Designing a nanobody against RAV1

The starting design is a 118-residue nanobody (VHH) that sets its three binding loops, CDR1 to CDR3, against the strands and loops of RAV1, a DNA-binding protein from Arabidopsis thaliana. Every structure and outcome here is a computer prediction, not a laboratory measurement.

Target sequence: GSSGSSGRSAEALFEKAVTPSDVGKLNRLVIPKHHAEKHFPLPSSNVSVKGVLLNFEDVNGKVWRFRYSYWNSSQSYVLTKGWSRFVKEKNLRAGDVVSFSRSNGQDQQLYIGWKSRSGSDLDASGPSSG

Starting nanobody: QVQLVQSGGGLVQAGGSLRLSCAASVRISSLNDMGWYRQAPGKQRELVADIDNDGITNYADSGKGRFTISRDNAKNTVYLQMNRLKPEDTAVYYCHAFRLRGRAEEAWGQGTQVTVSS

Co-folded model of the target and the binder:
Amino acid sequence: GSSGSSGRSAEALFEKAVTPSDVGKLNRLVIPKHHAEKHFPLPSSNVSVKGVLLNFEDVNGKVWRFRYSYWNSSQSYVLTKGWSRFVKEKNLRAGDVVSFSRSNGQDQQLYIGWKSRSGSDLDASGPSSG
Amino acid sequence: QVQLVQSGGGLVQAGGSLRLSCAASVRISSLNDMGWYRQAPGKQRELVADIDNDGITNYADSGKGRFTISRDNAKNTVYLQMNRLKPEDTAVYYCHAFRLRGRAEEAWGQGTQVTVSS
């Protein structure tokens, strides 16, 4: 596996071990409701259904833009648009941990990190001889 | 603190047009979303149109095909062009902005009356 996290001065917000659905064909990350409502509150207007674009910076300085919205049908908060590209670029797999933090500075920049799960089965998947 | 200053509005006959403007005190590229809402007497405030930083627009059914939201980053201004106005469009129109960078910041303009006479 691989990992990426920021060493910047930042407040940790939460982590999530991604599920098979979070890294699968649904192209979205579900944010646990208590974390979403605490850290990424949406307004009471219809904006929450359409969603808003949020910018997250990774450890390499790349800015990732995800649409963050509330899906009435599943009663859940989700990151969409852009999420599947993050999954592919970071080679996220089920059980890997994504982490979210916020700058202690006035800009309140949001950060995203990731790391491979500890203690997981690690298979050599490439050809060895052939 | 985001502040929004509206201009435009007024009295117009049915079938006429108006253009509403909303200037922001910050660069609008720093806002996640801007839009227009309206509130008629005795009714709840309802979305009219909004636009995000990618330029993705969303329109309520009531004005779809007649209203156009746009923005001008250089002038820090969002516009609502309203065509073929109907008496049912009579309301106070409010500009709205939203920014989320670890805390929600929401701002409303002062409101402008639009009155469409038959």

Residues are numbered sequentially along each chain, not by an antibody scheme. The binder's D33 and D50 form salt bridges with target K50, and its D52 forms one with target R67. Binder N32 hydrogen-bonds to the backbone of target L53. In CDR3, F98 rests on target L42, P43 and V52, while L100 lies against target F40, L54 and Y68. Each mutant is built from the best design so far, called the baseline, and compared with it.

What does L100Y do in CDR3? It is predicted to be damaging. The leucine sits against target F40, L54 and Y68, but the tyrosine mutant has no reliable pose. A larger ring with a polar tip may fit this hydrophobic patch poorly.

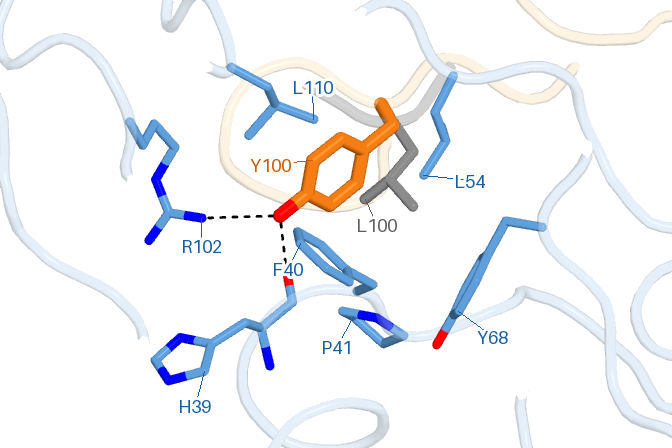
Binder swap L100Y near target F40, L54 and Y68, with the old side chain gray, the new one orange and target residues blue. Dashes in these pictures mark polar contacts in a single prediction; the discussion ignores those that don't recur across predictions.

How do D33A in CDR1 and I56L in CDR2 fare together? Predicted binding is reduced. Alanine cannot keep the salt bridge from D33 to target K50, while I56 only grazes target K50 and R67. The mutant cannot be placed with confidence, and neither swap can be singled out.

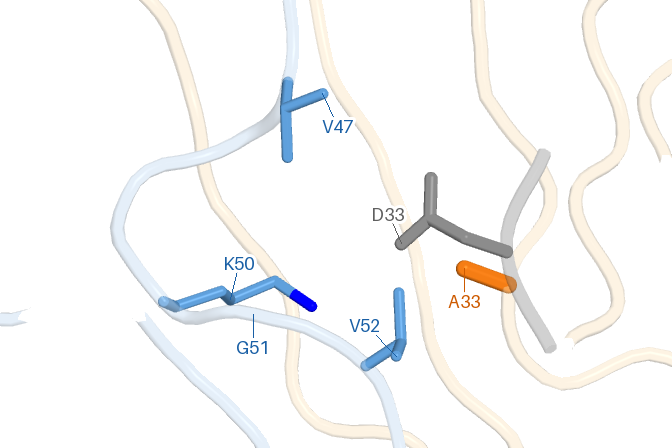
Binder swap D33A beside target V47, K50, G51 and V52.

What happens with I51T in CDR2? Predicted binding falls, and the pose is uncertain. I51 hardly reaches target K50, so its contacts do not explain the result. This position usually faces a nanobody's core, where a polar threonine might unsettle the loop.

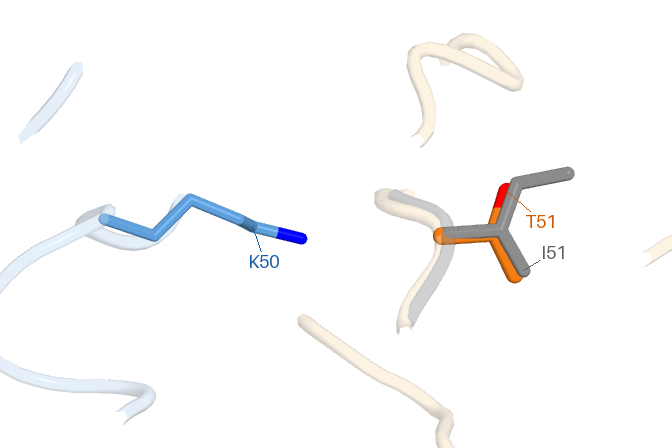
Binder swap I51T near target K50, with the mutant laid onto the earlier design's pose.

Does R103K in CDR3 make a difference? The swap is predicted to be damaging. Binder R103 just brushes target Q108, and lysine keeps its positive charge, yet no dependable pose emerges. So faint a contact offers little explanation.

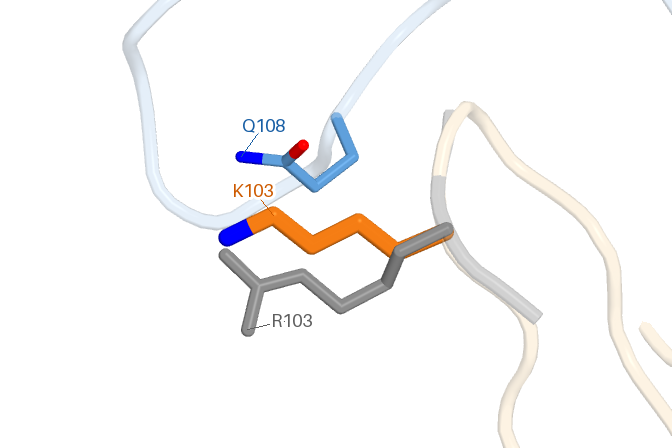
Binder swap R103K near target Q108.

What comes of pairing D33L with L100Y? Predicted binding is reduced, with no trustworthy pose. The pair removes the aspartate that meets target K50 and the leucine on target F40, L54 and Y68. Since L100Y is unfavorable alone, this says little about D33L.

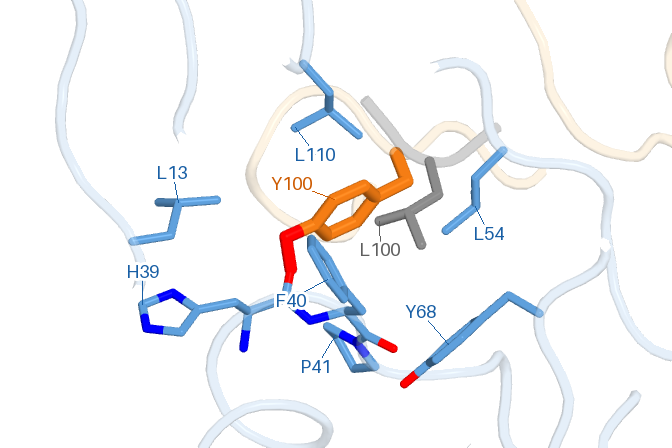
Binder swap L100Y in the double mutant, near target F40, P41, L54 and Y68.

How does R103S compare with the baseline? It is predicted to be damaging, and its placement is unclear. Serine gives up the length and charge of an arginine that only skims target Q108. With lysine also unfavorable, charge alone seems not to be the reason.

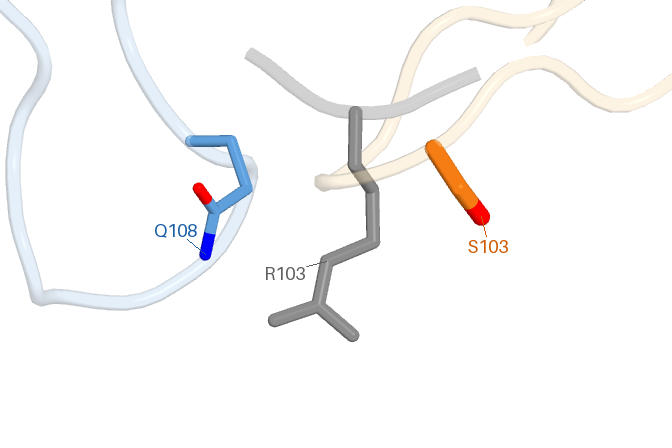
Binder swap R103S near target Q108.

What is the effect of G102M in CDR3? Predicted binding drops. The binder's G102 makes a backbone hydrogen bond with the target's R102, whereas the methionine mutant finds no convincing pose. A long, flexible side chain may be hard to accommodate here.

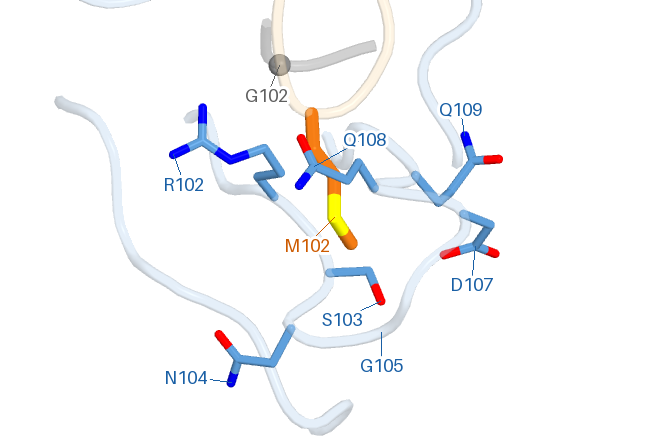
Binder swap G102M near target R102, D107, Q108 and Q109, with the mutant laid onto the earlier design's pose.

What about D33L together with I56T? Predicted binding is greatly improved. L33 gives up the salt bridge and only lightly touches target K50, G51 and V52, while T56 gains a hydrogen bond to target K81. Binder D52 now also packs against target L53, and binder L100 against target P41. A small polar group plausibly suits the lysine-rich surface near position 56, but the credit belongs to the pair. Both swaps enter the baseline.

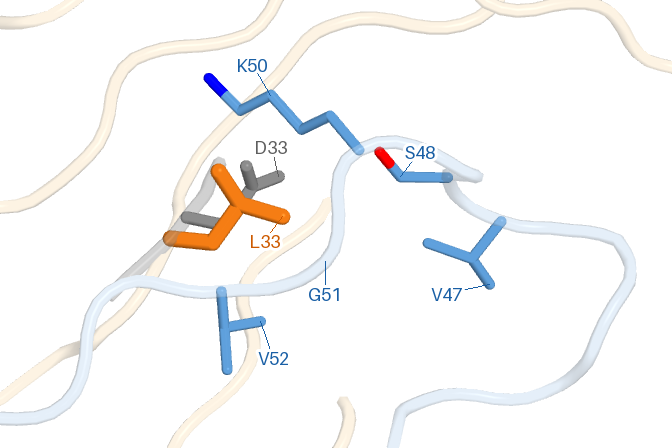
Binder swap D33L beside target V47, K50, G51 and V52.

How does F98L in CDR3 turn out? It is predicted to be damaging. Phenylalanine spans target L42, P43 and V52, but leucine holds only P43. The pose shifts, and although binder R101 gains a backbone hydrogen bond with target R102, binder L100 leaves target F40 and P41. The ring seems to help seat the whole loop.

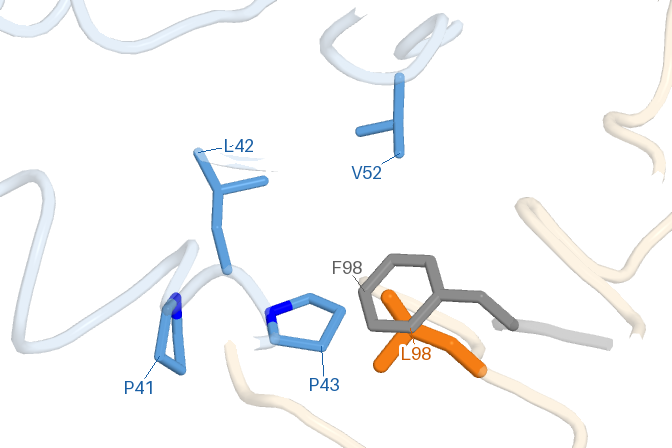
Binder swap F98L among target P41, L42, P43 and V52.

Does D54E in CDR2 change anything? Predicted binding is reduced. Like the baseline's aspartate, glutamate lies against target L53 and forms a salt bridge with target K81, and it also reaches target R65. The contacts do not account for the decline, though a longer side chain may cost more to hold still.

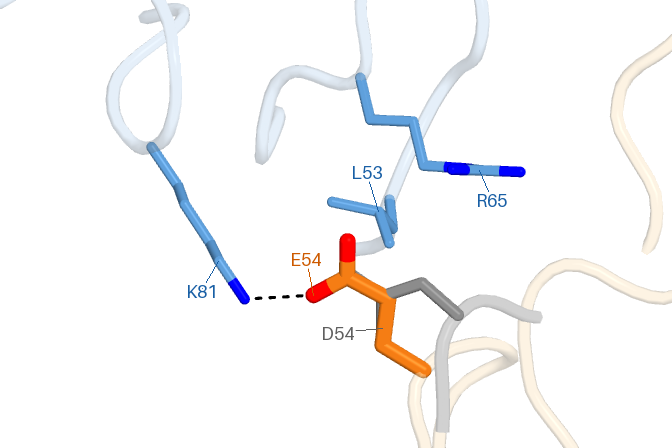
Binder swap D54E with target L53, R65 and K81.

Where does F98V lead? Predicted binding goes down. Valine touches target P43 and V47 but lets go of L42 and V52, and binder L100 again loses target F40 and P41. Binder N32, L33 and A104 pick up packing on target V52, K50 and P43 respectively, which apparently cannot replace the ring.

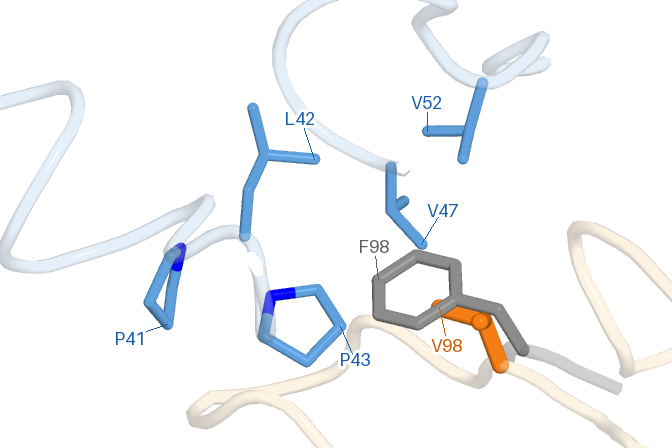
Binder swap F98V among target L42, P43, V47 and V52.

What follows from D52E in CDR2? The swap is predicted to be damaging. Glutamate keeps the salt bridge to target R67 and adds one to target K50, but no longer packs on target L53. Binder L100 also slips off target P41. Close fit may matter more here than extra charge pairing.

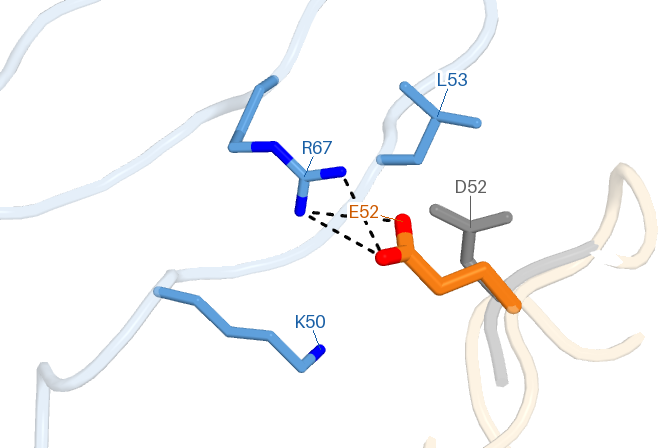
Binder swap D52E with target K50, L53 and R67.

How does G102P fare in CDR3? It is predicted to be advantageous. In the current baseline, glycine only grazes target R102 and Q108, whereas proline settles against Q108. Binder R101 gains a hydrogen bond to the backbone of target D107 and packs on target Q109, and binder T56 gains a backbone hydrogen bond with target K50. Unlike methionine, proline restricts the backbone and may hold the loop in a useful shape. G102P joins the baseline.

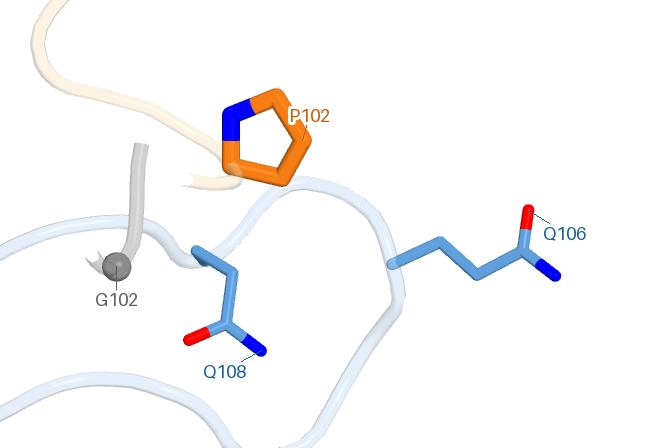
Binder swap G102P near target Q106 and Q108, with the old binder laid onto the new pose.

What does F98Y do? Predicted binding is improved. Tyrosine keeps the packing on target L42, P43 and V52 and adds a hydrogen bond to the backbone of target P41, although binder L33 loses touch with target V47. It appears to supply the ring that leucine and valine lack, plus a polar anchor. F98Y is carried forward.

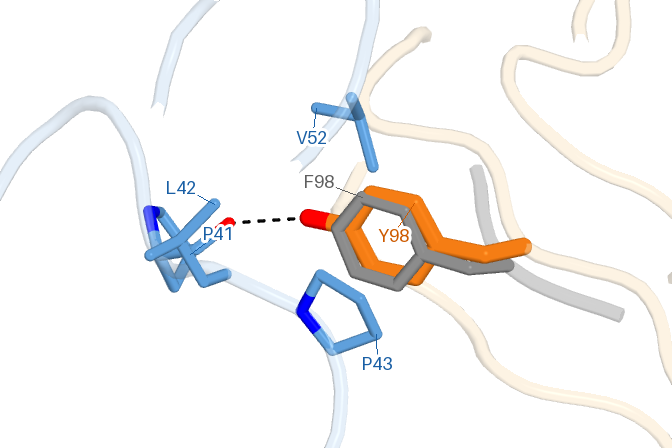
Binder swap F98Y among target P41, L42, P43 and V52.

What is the result of A104E in CDR3? Predicted binding is reduced. Glutamate packs on target P41, which alanine scarcely reaches, and binder R101 gains a hydrogen bond to target Q109 while losing its packing on target L110. A charge beside a nonpolar proline may be a poor match.

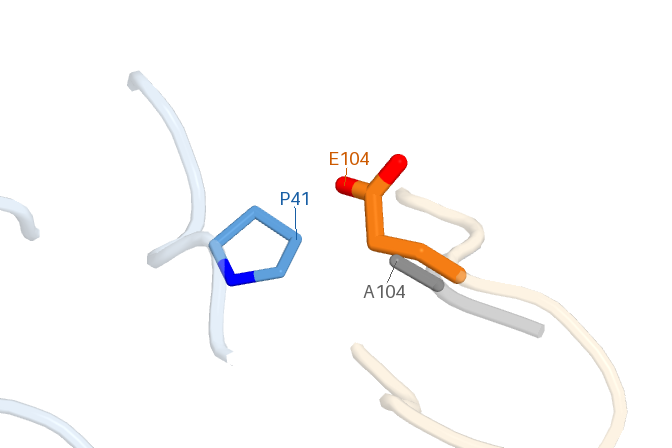
Binder swap A104E beside target P41.

How does L33F in CDR1 play out? It is predicted to be severely damaging. The baseline's leucine now rests on target V52, but with phenylalanine no credible pose is found. The larger, stiffer ring may crowd this spot.

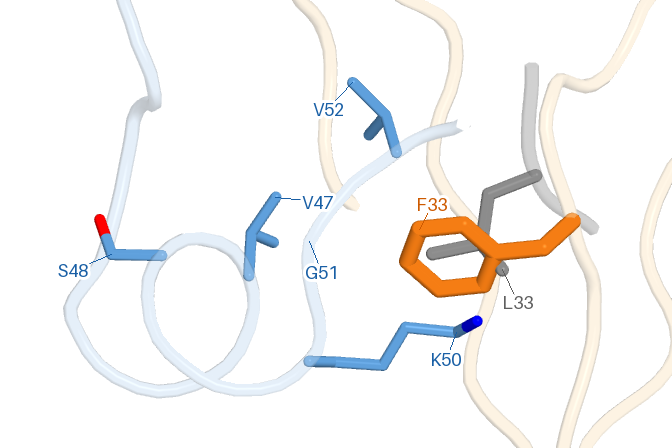
Binder swap L33F beside target V47, K50, G51 and V52.

What happens with N32L in CDR1? Predicted binding declines. Leucine packs on target V52 but cannot make asparagine's hydrogen bond to the backbone of target L53. Binder L100 loses target L54, and binder R101 trades its packing on target Q109 and L110 for a hydrogen bond to the backbone of target Q108. The asparagine may help align the neighboring loop.

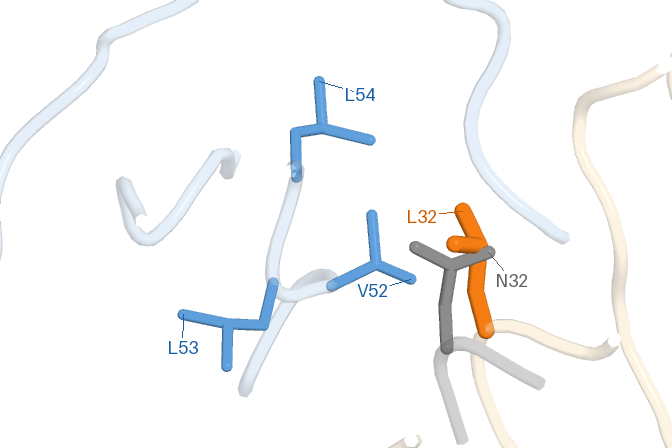
Binder swap N32L with target V52, L53 and L54.

What does D50W bring to CDR2? It is predicted to be damaging. Tryptophan lies against target V47 and K50, but the salt bridge to K50 disappears, as does the one binder D52 now makes with that lysine. This part of the target seems to prefer negative charge to bulk.

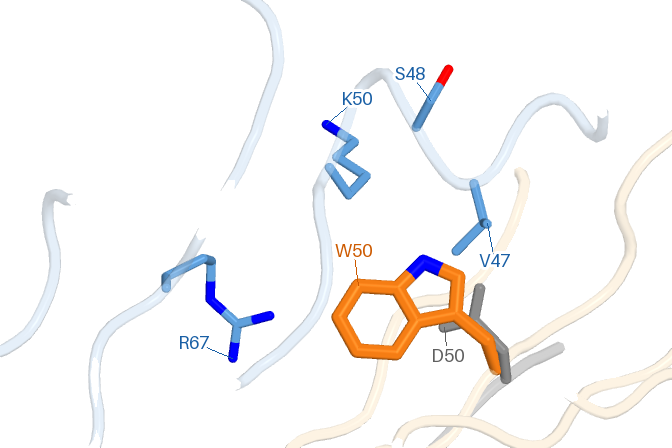
Binder swap D50W with target V47, K50 and R67.

The best design overall carries D33L, I56T, F98Y and G102P. Its predicted binding is greatly improved over the start, and its modelled interface is moderately confident.

Final nanobody: QVQLVQSGGGLVQAGGSLRLSCAASVRISSLNLMGWYRQAPGKQRELVADIDNDGTTNYADSGKGRFTISRDNAKNTVYLQMNRLKPEDTAVYYCHAYRLRPRAEEAWGQGTQVTVSS

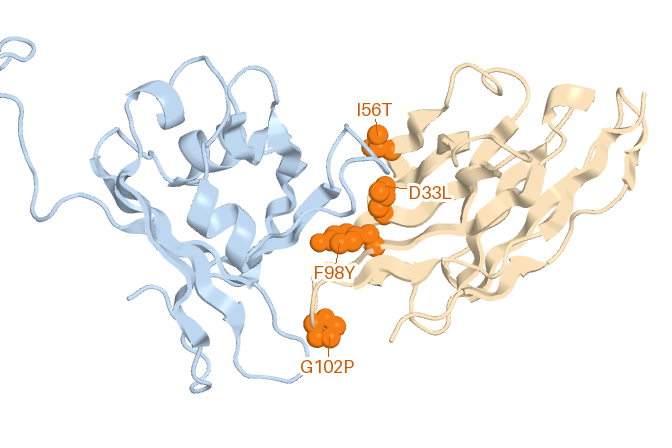
The final complex, with the target pale blue, the binder pale orange and side chains that differ from the start as orange spheres.

Against the hydrophobic patch of target F40, P41, L42, P43, V52 and L54, the predictions favor an aromatic ring at binder position 98, best as tyrosine, with leucine at 100. Facing target K50, R67 and K81, they favor short acidic side chains, the aspartates at binder 50, 52 and 54. Leucine at 33 and threonine at 56 are favored as a pair. Binder N32 supplies a hydrogen bond to the target backbone, P102 and R101 meet the stretch from target D107 to L110, and binder E106 hydrogen-bonds to target S44, though 101 and 106 are untested.

The predictions argue against bulky rings at binder 33, 50 and 100, aliphatic side chains at 32 and 98, methionine at 102, and glutamate at 52, 54 and 104. They also favor keeping binder I51 and R103, even though both make little contact with the target.